The target was an ABC transporter ATP-binding protein from the Terrabacteria group, possibly a single domain of it.

Target sequence: MDGEDESHEAGLAVEVDSLVKRYGELVAVDGLSLTIPRGQVLGLLGPNGSGKTTTISCILQLLTYDKGSIRVFGEPMTPTSYGLKRRIGVVPQDVAVFDELTVAENVNAFCALYVRDRAERRRLVAEAIAFVGLEKFVRFKPKKLSGGLLRRLNIACGIAHGPDLIFLDEPTVAVDPQSRGAILDGIKR

Starting minibinder sequence: QRYVVEFEGARVIVEYPNTISSVRANGEPVVVTVWVDPDGNPTDVLVFRAATDEPIDDVRVRRER

Predicted structure:
Amino acid sequence: MDGEDESHEAGLAVEVDSLVKRYGELVAVDGLSLTIPRGQVLGLLGPNGSGKTTTISCILQLLTYDKGSIRVFGEPMTPTSYGLKRRIGVVPQDVAVFDELTVAENVNAFCALYVRDRAERRRLVAEAIAFVGLEKFVRFKPKKLSGGLLRRLNIACGIAHGPDLIFLDEPTVAVDPQSRGAILDGIKR
Amino acid sequence: QRYVVEFEGARVIVEYPNTISSVRANGEPVVVTVWVDPDGNPTDVLVFRAATDEPIDDVRVRRER
Repeated sequence: MDGEDESHEAGLAVEVDSLVKRYGELVAVDGLSLTIPRGQVLGLLGPNGSGKTTTISCILQLLTYDKGSIRVFGEPMTPTSYGLKRRIGVVPQDVAVFDELTVAENVNAFCALYVRDRAERRRLVAEAIAFVGLEKFVRFKPKKLSGGLLRRLNIACGIAHGPDLIFLDEPTVAVDPQSRGAILDGIKR
Repeated sequence: QRYVVEFEGARVIVEYPNTISSVRANGEPVVVTVWVDPDGNPTDVLVFRAATDEPIDDVRVRRER
């Protein structure tokens, strides 16, 4: 009944307890504990150089860690927790899309990592493209997009699979204030 | 850990944790995704043509060693 039940009942999406990550003698994350409530869209978790990217990678099990524990939506997070990973979206600071694929193809490719059913994936992809306002650019390749449009593509790729928790790494650099507000409001809904 | 994915006479290497890749195979972009179990064994693979979203059948996947 302790701890974990309360965090689940309190609506916690992420619980990190005493996380340690080392690279040889360098301690990149040193005993970090944090909690993240459900229903939030997270921007930056801290200043650059604070182990932000390393911490996010450990939460997503893209990196192993040396000590501590991580629970996501009340369950232990492992490298193969695809059900839990589907509930998380990541929009990295640097746009990470496939240059040889169109807008529609990119969003479909990233969605396919978690949504294997073709019919469901097509619906989600269309919704994500519409959500970020890229309907008119679906056949464009990334190099043809302005920086603002490219950032919208990056967002669509991170959220197309329908996550309940979204990590946004420095989203304000690429999105104008009005567009950002609409996107954040839509995600929270 | 690296995984070798073979289909239609092509070989594509996918390296965890980046279990999604877009590669050219036989002259066209193909998306490859691989799921693994906690022991690192592949449990599912999805390969499809990027332009048409058509799945590619007869896909084999193994750990690289």

All structures and all effects on binding described here were computed predictions, not measurements.

## Step 1: D53S

Binder loop residue D53 formed salt bridges with target R118, R121 and R122 and hydrogen-bonded to N108 and R118. D53S came out far behind the starting design in the prediction and was dropped. No reliable complex was modelled, probably because serine cannot balance this arginine cluster.

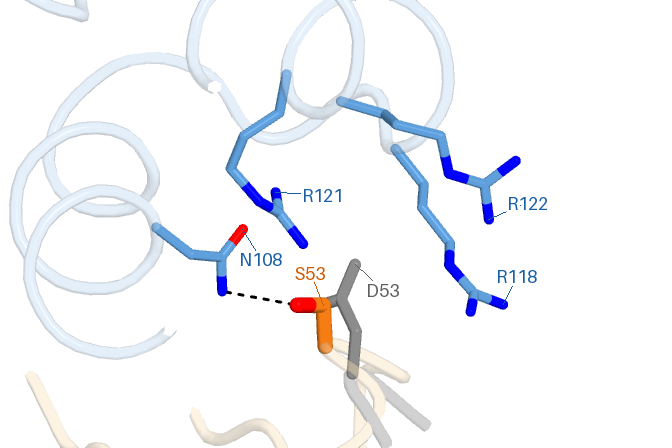
D53S with target N108, R118, R121 and R122; in the close-ups the old side chain is gray, the new one orange and target residues blue. The close-ups each come from a single predicted structure, whose polar contacts are dashed; the text counts only contacts that most of the models share.

## Step 2: A50L

A50, in the same binder loop, only grazed target L101 and E105. The prediction put A50L far behind, and it was discarded. The binding mode became uncertain, perhaps because the loop could not easily accommodate more bulk.

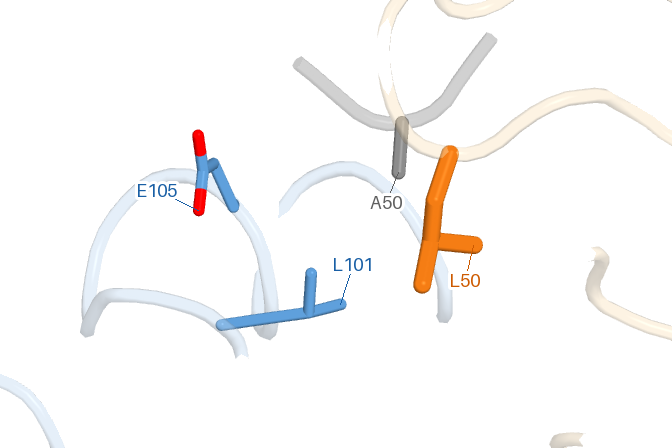
A50L with target L101 and E105.

## Step 3: V45R

V45, on binder strand 5, lay at the edge of contact with target R116. V45R fell far behind in the prediction and was rejected. No dependable pose emerged; a positive charge so near R116 may have been repelled.

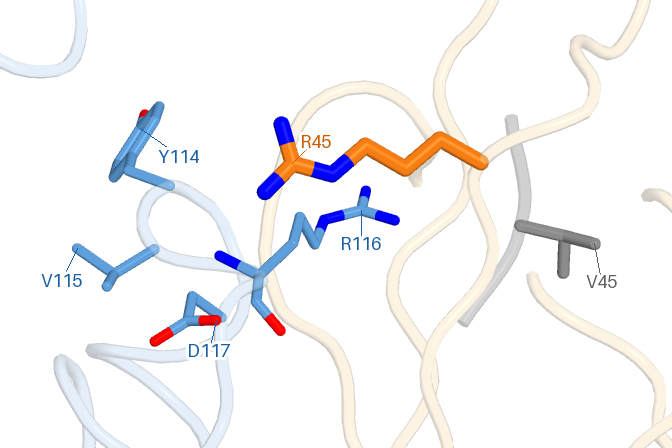
V45R laid onto the earlier design's pose, with target Y114, V115, R116 and D117.

## Step 4: E54K

Binder loop residue E54 formed a salt bridge with target R118. E54K came out about level in the prediction, so the starting design stood. The lysine scarcely reached R118, while binder P38 gained contact with target P79. Tolerance of charge reversal suggested that this bridge was dispensable.

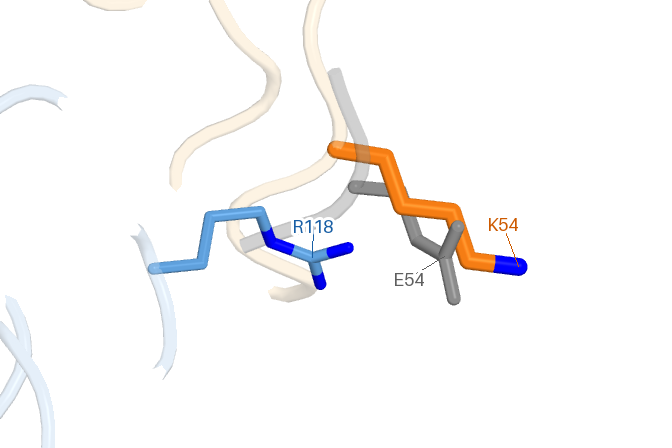
E54K with target R118.

## Step 5: V36R

On binder strand 4, V36 rested against target T80 and made a backbone hydrogen bond to Y82. V36R came out ahead in the prediction and became the working design. Arginine kept the hydrogen bond but showed no new contact to explain the gain.

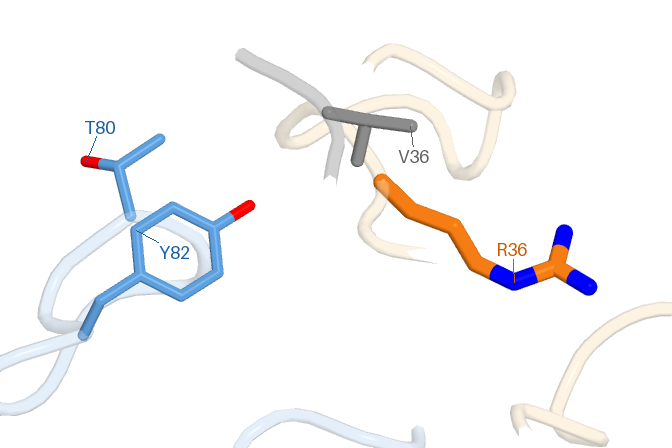
V36R with target T80 and Y82.

## Step 6: D53Q

In the working design, D53 bridged to target R118 and R121 and hydrogen-bonded to N108 and R118. With D53Q, the binder came out behind in the prediction, and aspartate stayed. Glutamine merely leaned on N108, suggesting that polarity could not substitute for negative charge.

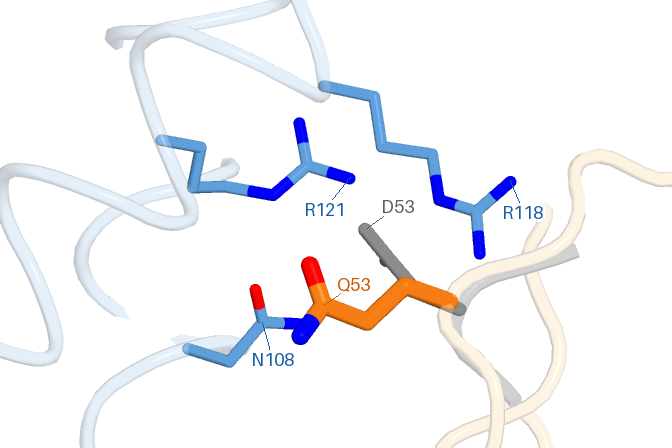
D53Q with target N108, R118 and R121.

## Step 7: S22D

S22, on binder strand 3, sat against target F98. The prediction left S22D far behind, and it was dropped. The complex could not be placed with confidence, plausibly because a carboxylate suited neither the aromatic ring nor the nearby acidic target residues D99 and E100.

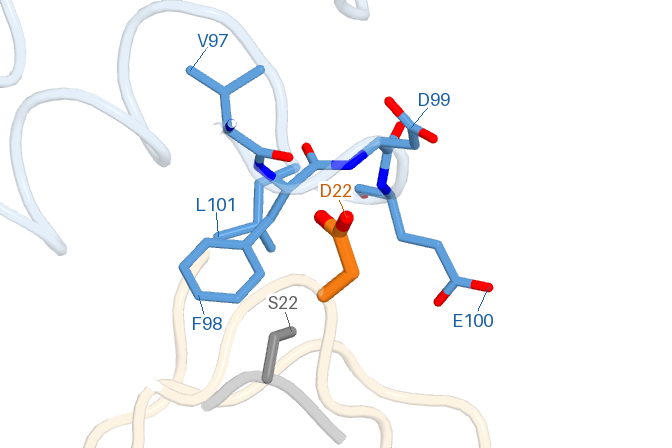
S22D laid onto the earlier design's pose, with target V97, F98, D99, E100 and L101.

## Step 8: I20P

Binder loop residue I20 contacted a hydrophobic target patch of F98, A109, F110 and L113. I20P moved ahead in the prediction and was carried forward. Proline kept these contacts except L113, and binder T33 lost a hydrogen bond to target R116. The ring may have stiffened the loop in a shape that fitted the patch.

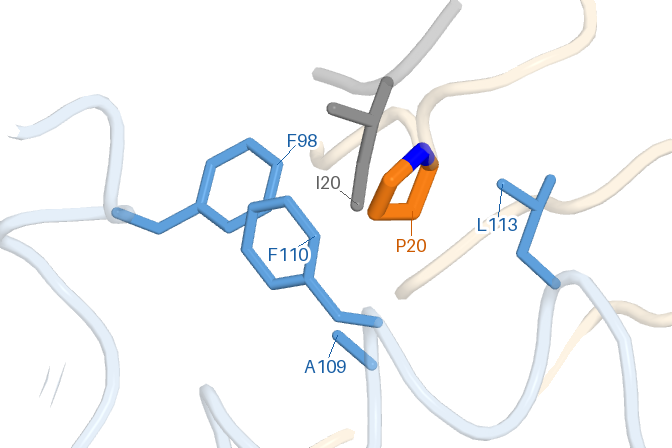
I20P with target F98, A109, F110 and L113.

## Step 9: T33I

T33, on binder strand 4, lay against target A112 and L113. T33I came out ahead in the prediction and joined the working design. Isoleucine touched the same residues, probably matching their nonpolar surface better while retaining the β-branching that suits a strand.

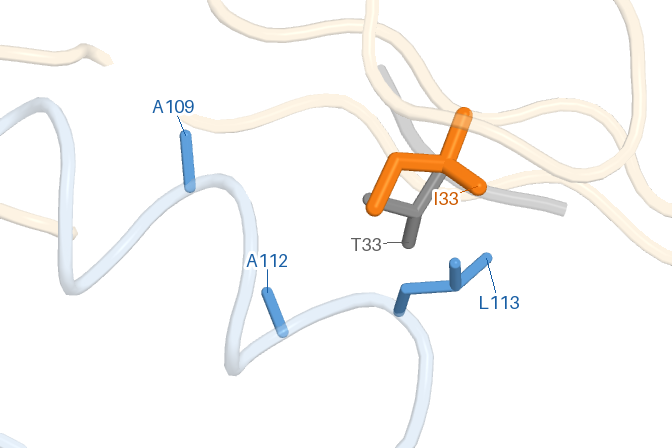
T33I with target A109, A112 and L113.

## Step 10: S22L

Binder S22 now touched target F98 and L101. The prediction placed S22L roughly level with the working design, and it was not adopted. Leucine also reached target E100, and binder A50 met L101, but binder R24 no longer rested on E100. The site apparently had room for a larger nonpolar group without rewarding it.

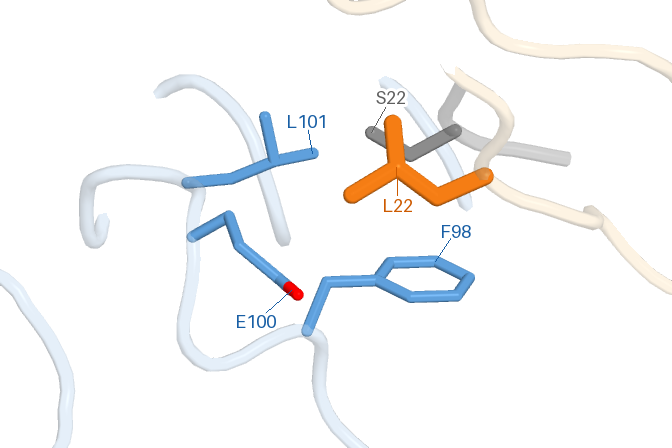
S22L with target F98, E100 and L101.

## Step 11: I33R

Binder I33 covered target A112 and L113. I33R finished far behind in the prediction, so isoleucine remained. No credible pose was obtained, consistent with the cost of burying a charge on a hydrophobic surface close to target R116.

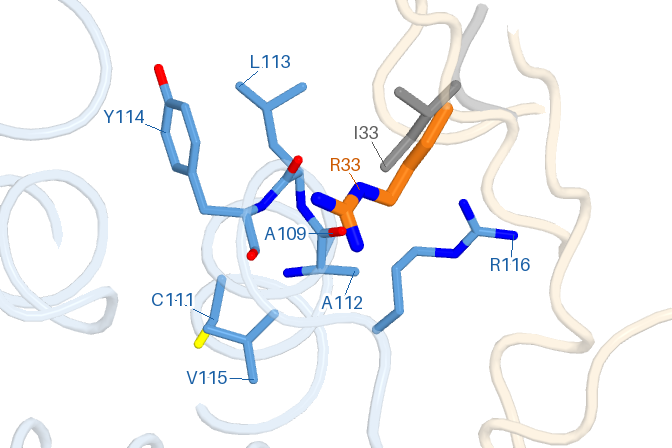
I33R laid onto the earlier design's pose, with target A109, C111, A112, L113, Y114, V115 and R116.

## Step 12: P38G

Binder loop residue P38 rested on target T80 and Y82. P38G came out neither clearly ahead nor behind in the prediction and was not kept. Glycine only brushed T80, and binder R24 lost its packing against target E100. The proline's contacts seemed to contribute little.

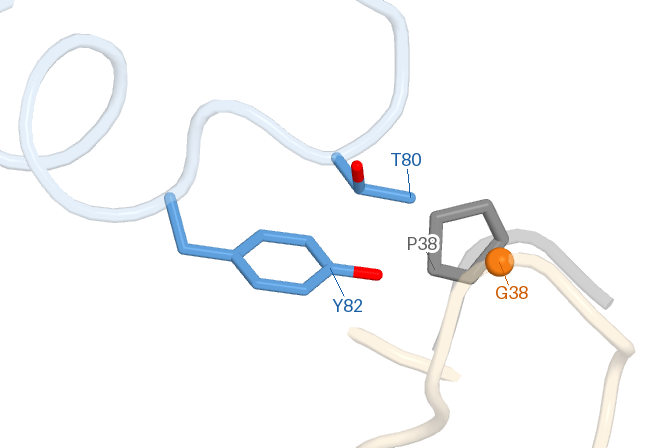
P38G with target T80 and Y82.

## Step 13: P17M+S22V+W35R

By this stage, binder loop residue P17 had no stable target contact, while S22 touched target F98 and L101. W35, on strand 4, lay against target L113 and R116 and hydrogen-bonded to the L113 backbone. Together, P17M+S22V+W35R came out ahead in the prediction, and all were carried forward.

M17 grazed L113, V22 kept the serine's partners, and R35 lay against target Y82 instead of L113 and R116. Binder N18 gained contact with target L62, while R24 lost its packing against E100. Valine may have suited the nonpolar site, and arginine the aromatic ring, but no single mutation could be credited.

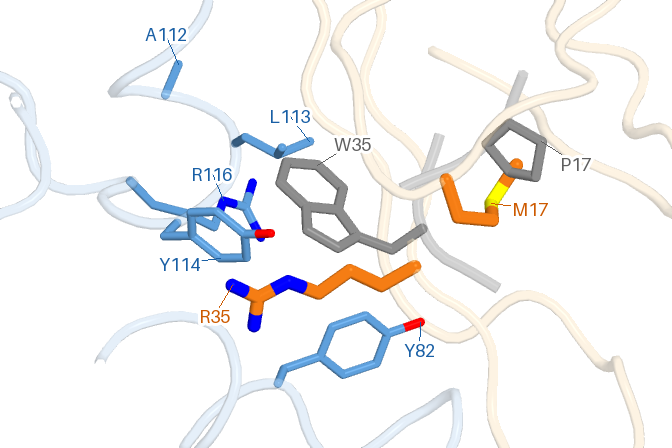
W35R and P17M with target Y82, A112, L113, Y114 and R116.

## Step 14: D53F

Binder D53 still held its polar network with target N108, R118 and R121. In the prediction D53F trailed far behind, and it was rejected. It gave no trustworthy pose. Like serine and glutamine, phenylalanine removed the negative charge, the likely common cause.

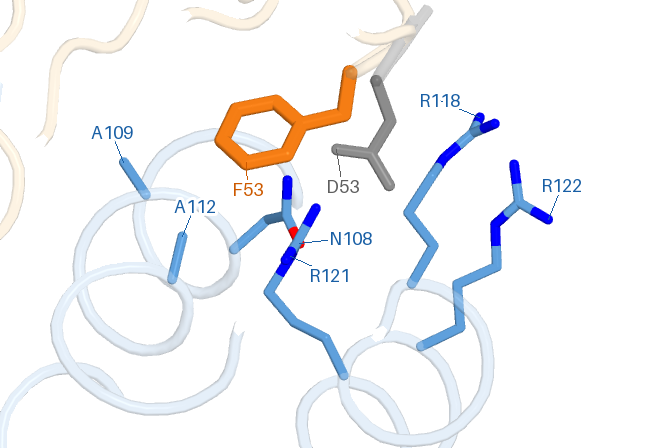
D53F laid onto the earlier design's pose, with target N108, A109, A112, R118, R121 and R122.

## Step 15: R35F

Binder R35 lay against target Y82. R35F came out behind in the prediction, and arginine was retained. Phenylalanine touched both Y82 and target R116, so lost contact did not explain the result. A cation–π attraction between arginine and the tyrosine was one possibility.

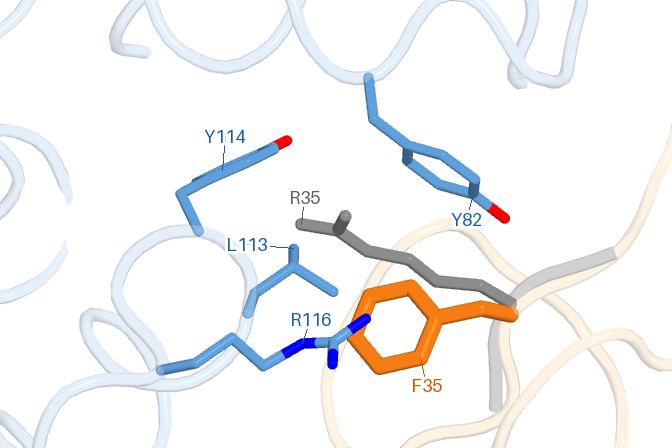
R35F with target Y82, L113, Y114 and R116.

## Step 16: P20L

Binder P20 sat on target F98, A109 and F110. The prediction put P20L behind the working design, which was kept. Leucine also reached target L113, and binder R35 gained a hydrogen bond to that residue's backbone. However, binder N18 left target L62, and binder R24 lost its salt bridge to E100 and approached the like-charged K141. As with isoleucine, wider contact did not help, suggesting that proline's shape mattered more.

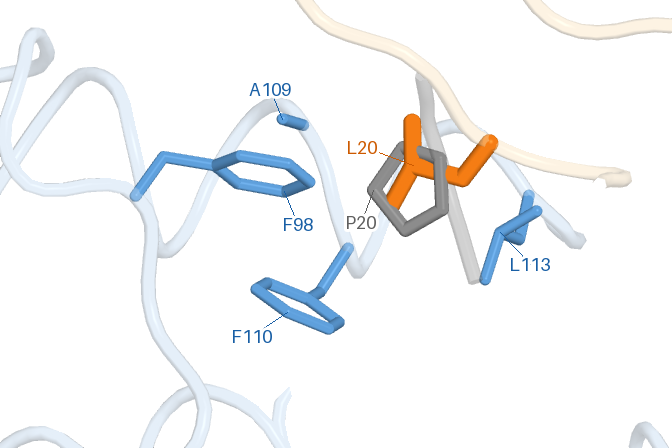
P20L with target F98, A109, F110 and L113.

## Step 17: A50L

Binder A50 still made only glancing contact with target L101 and E105. Repeated in this background, A50L came out behind in the prediction and was dropped. Leucine now packed against both residues, and binder T52 and D53 gained contacts with the target's arginine cluster. Yet binder R24 lost its salt bridge to E100, and binder P29 left L101. The added bulk may have shifted the binder at the expense of these neighbouring contacts.

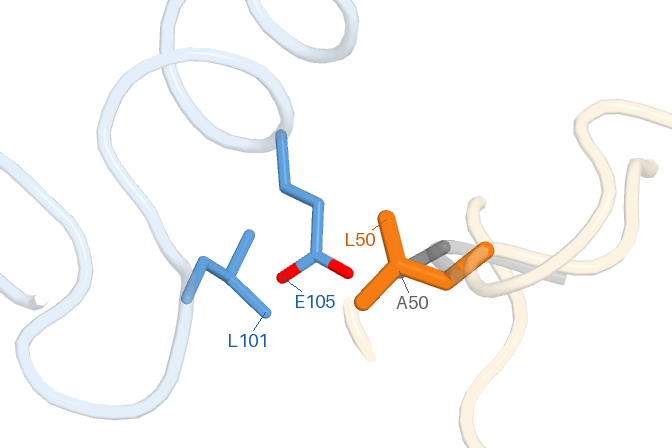
A50L with target L101 and E105.

## Final design

The best design, reached at step 13, carried P17M+I20P+S22V+T33I+W35R+V36R. It came out far ahead of the starting design in the prediction, with a confidently modelled interface.

Final sequence: QRYVVEFEGARVIVEYMNTPSVVRANGEPVVVIVRRDPDGNPTDVLVFRAATDEPIDDVRVRRER

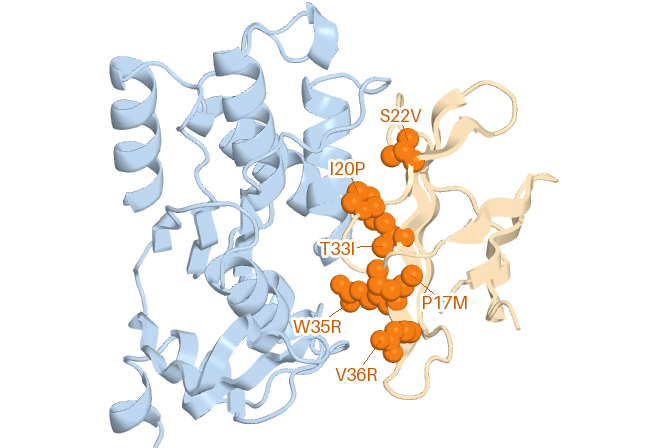
The whole final complex, with the target pale blue, the binder pale orange and side chains that differ from the start as orange spheres.

## What the predictions favored

The predictions favored nonpolar coverage of the target's hydrophobic patch. Binder P20 lay on F98, A109 and F110, and I33 on A112 and L113, each preferred to the alternatives tried. Position 22, facing F98 and L101, accepted serine, leucine or valine. Binder P29, V31 and F48 completed this surface but were never varied.

Around the patch, the clearest preference was for aspartate at binder position 53, against target N108, R118 and R121. Arginine was favored at 35 and 36, beside target Y82, for less certain reasons. Untested salt bridges joined binder R24 to target E100 and binder D44 to target R116, while positions 38 and 54 tolerated the changes tried.

The predictions disfavored removing the charge at 53, placing aspartate at 22 or arginine at 33 or 45, and enlarging position 50 to leucine. Additional contacts alone did not reliably improve predicted binding.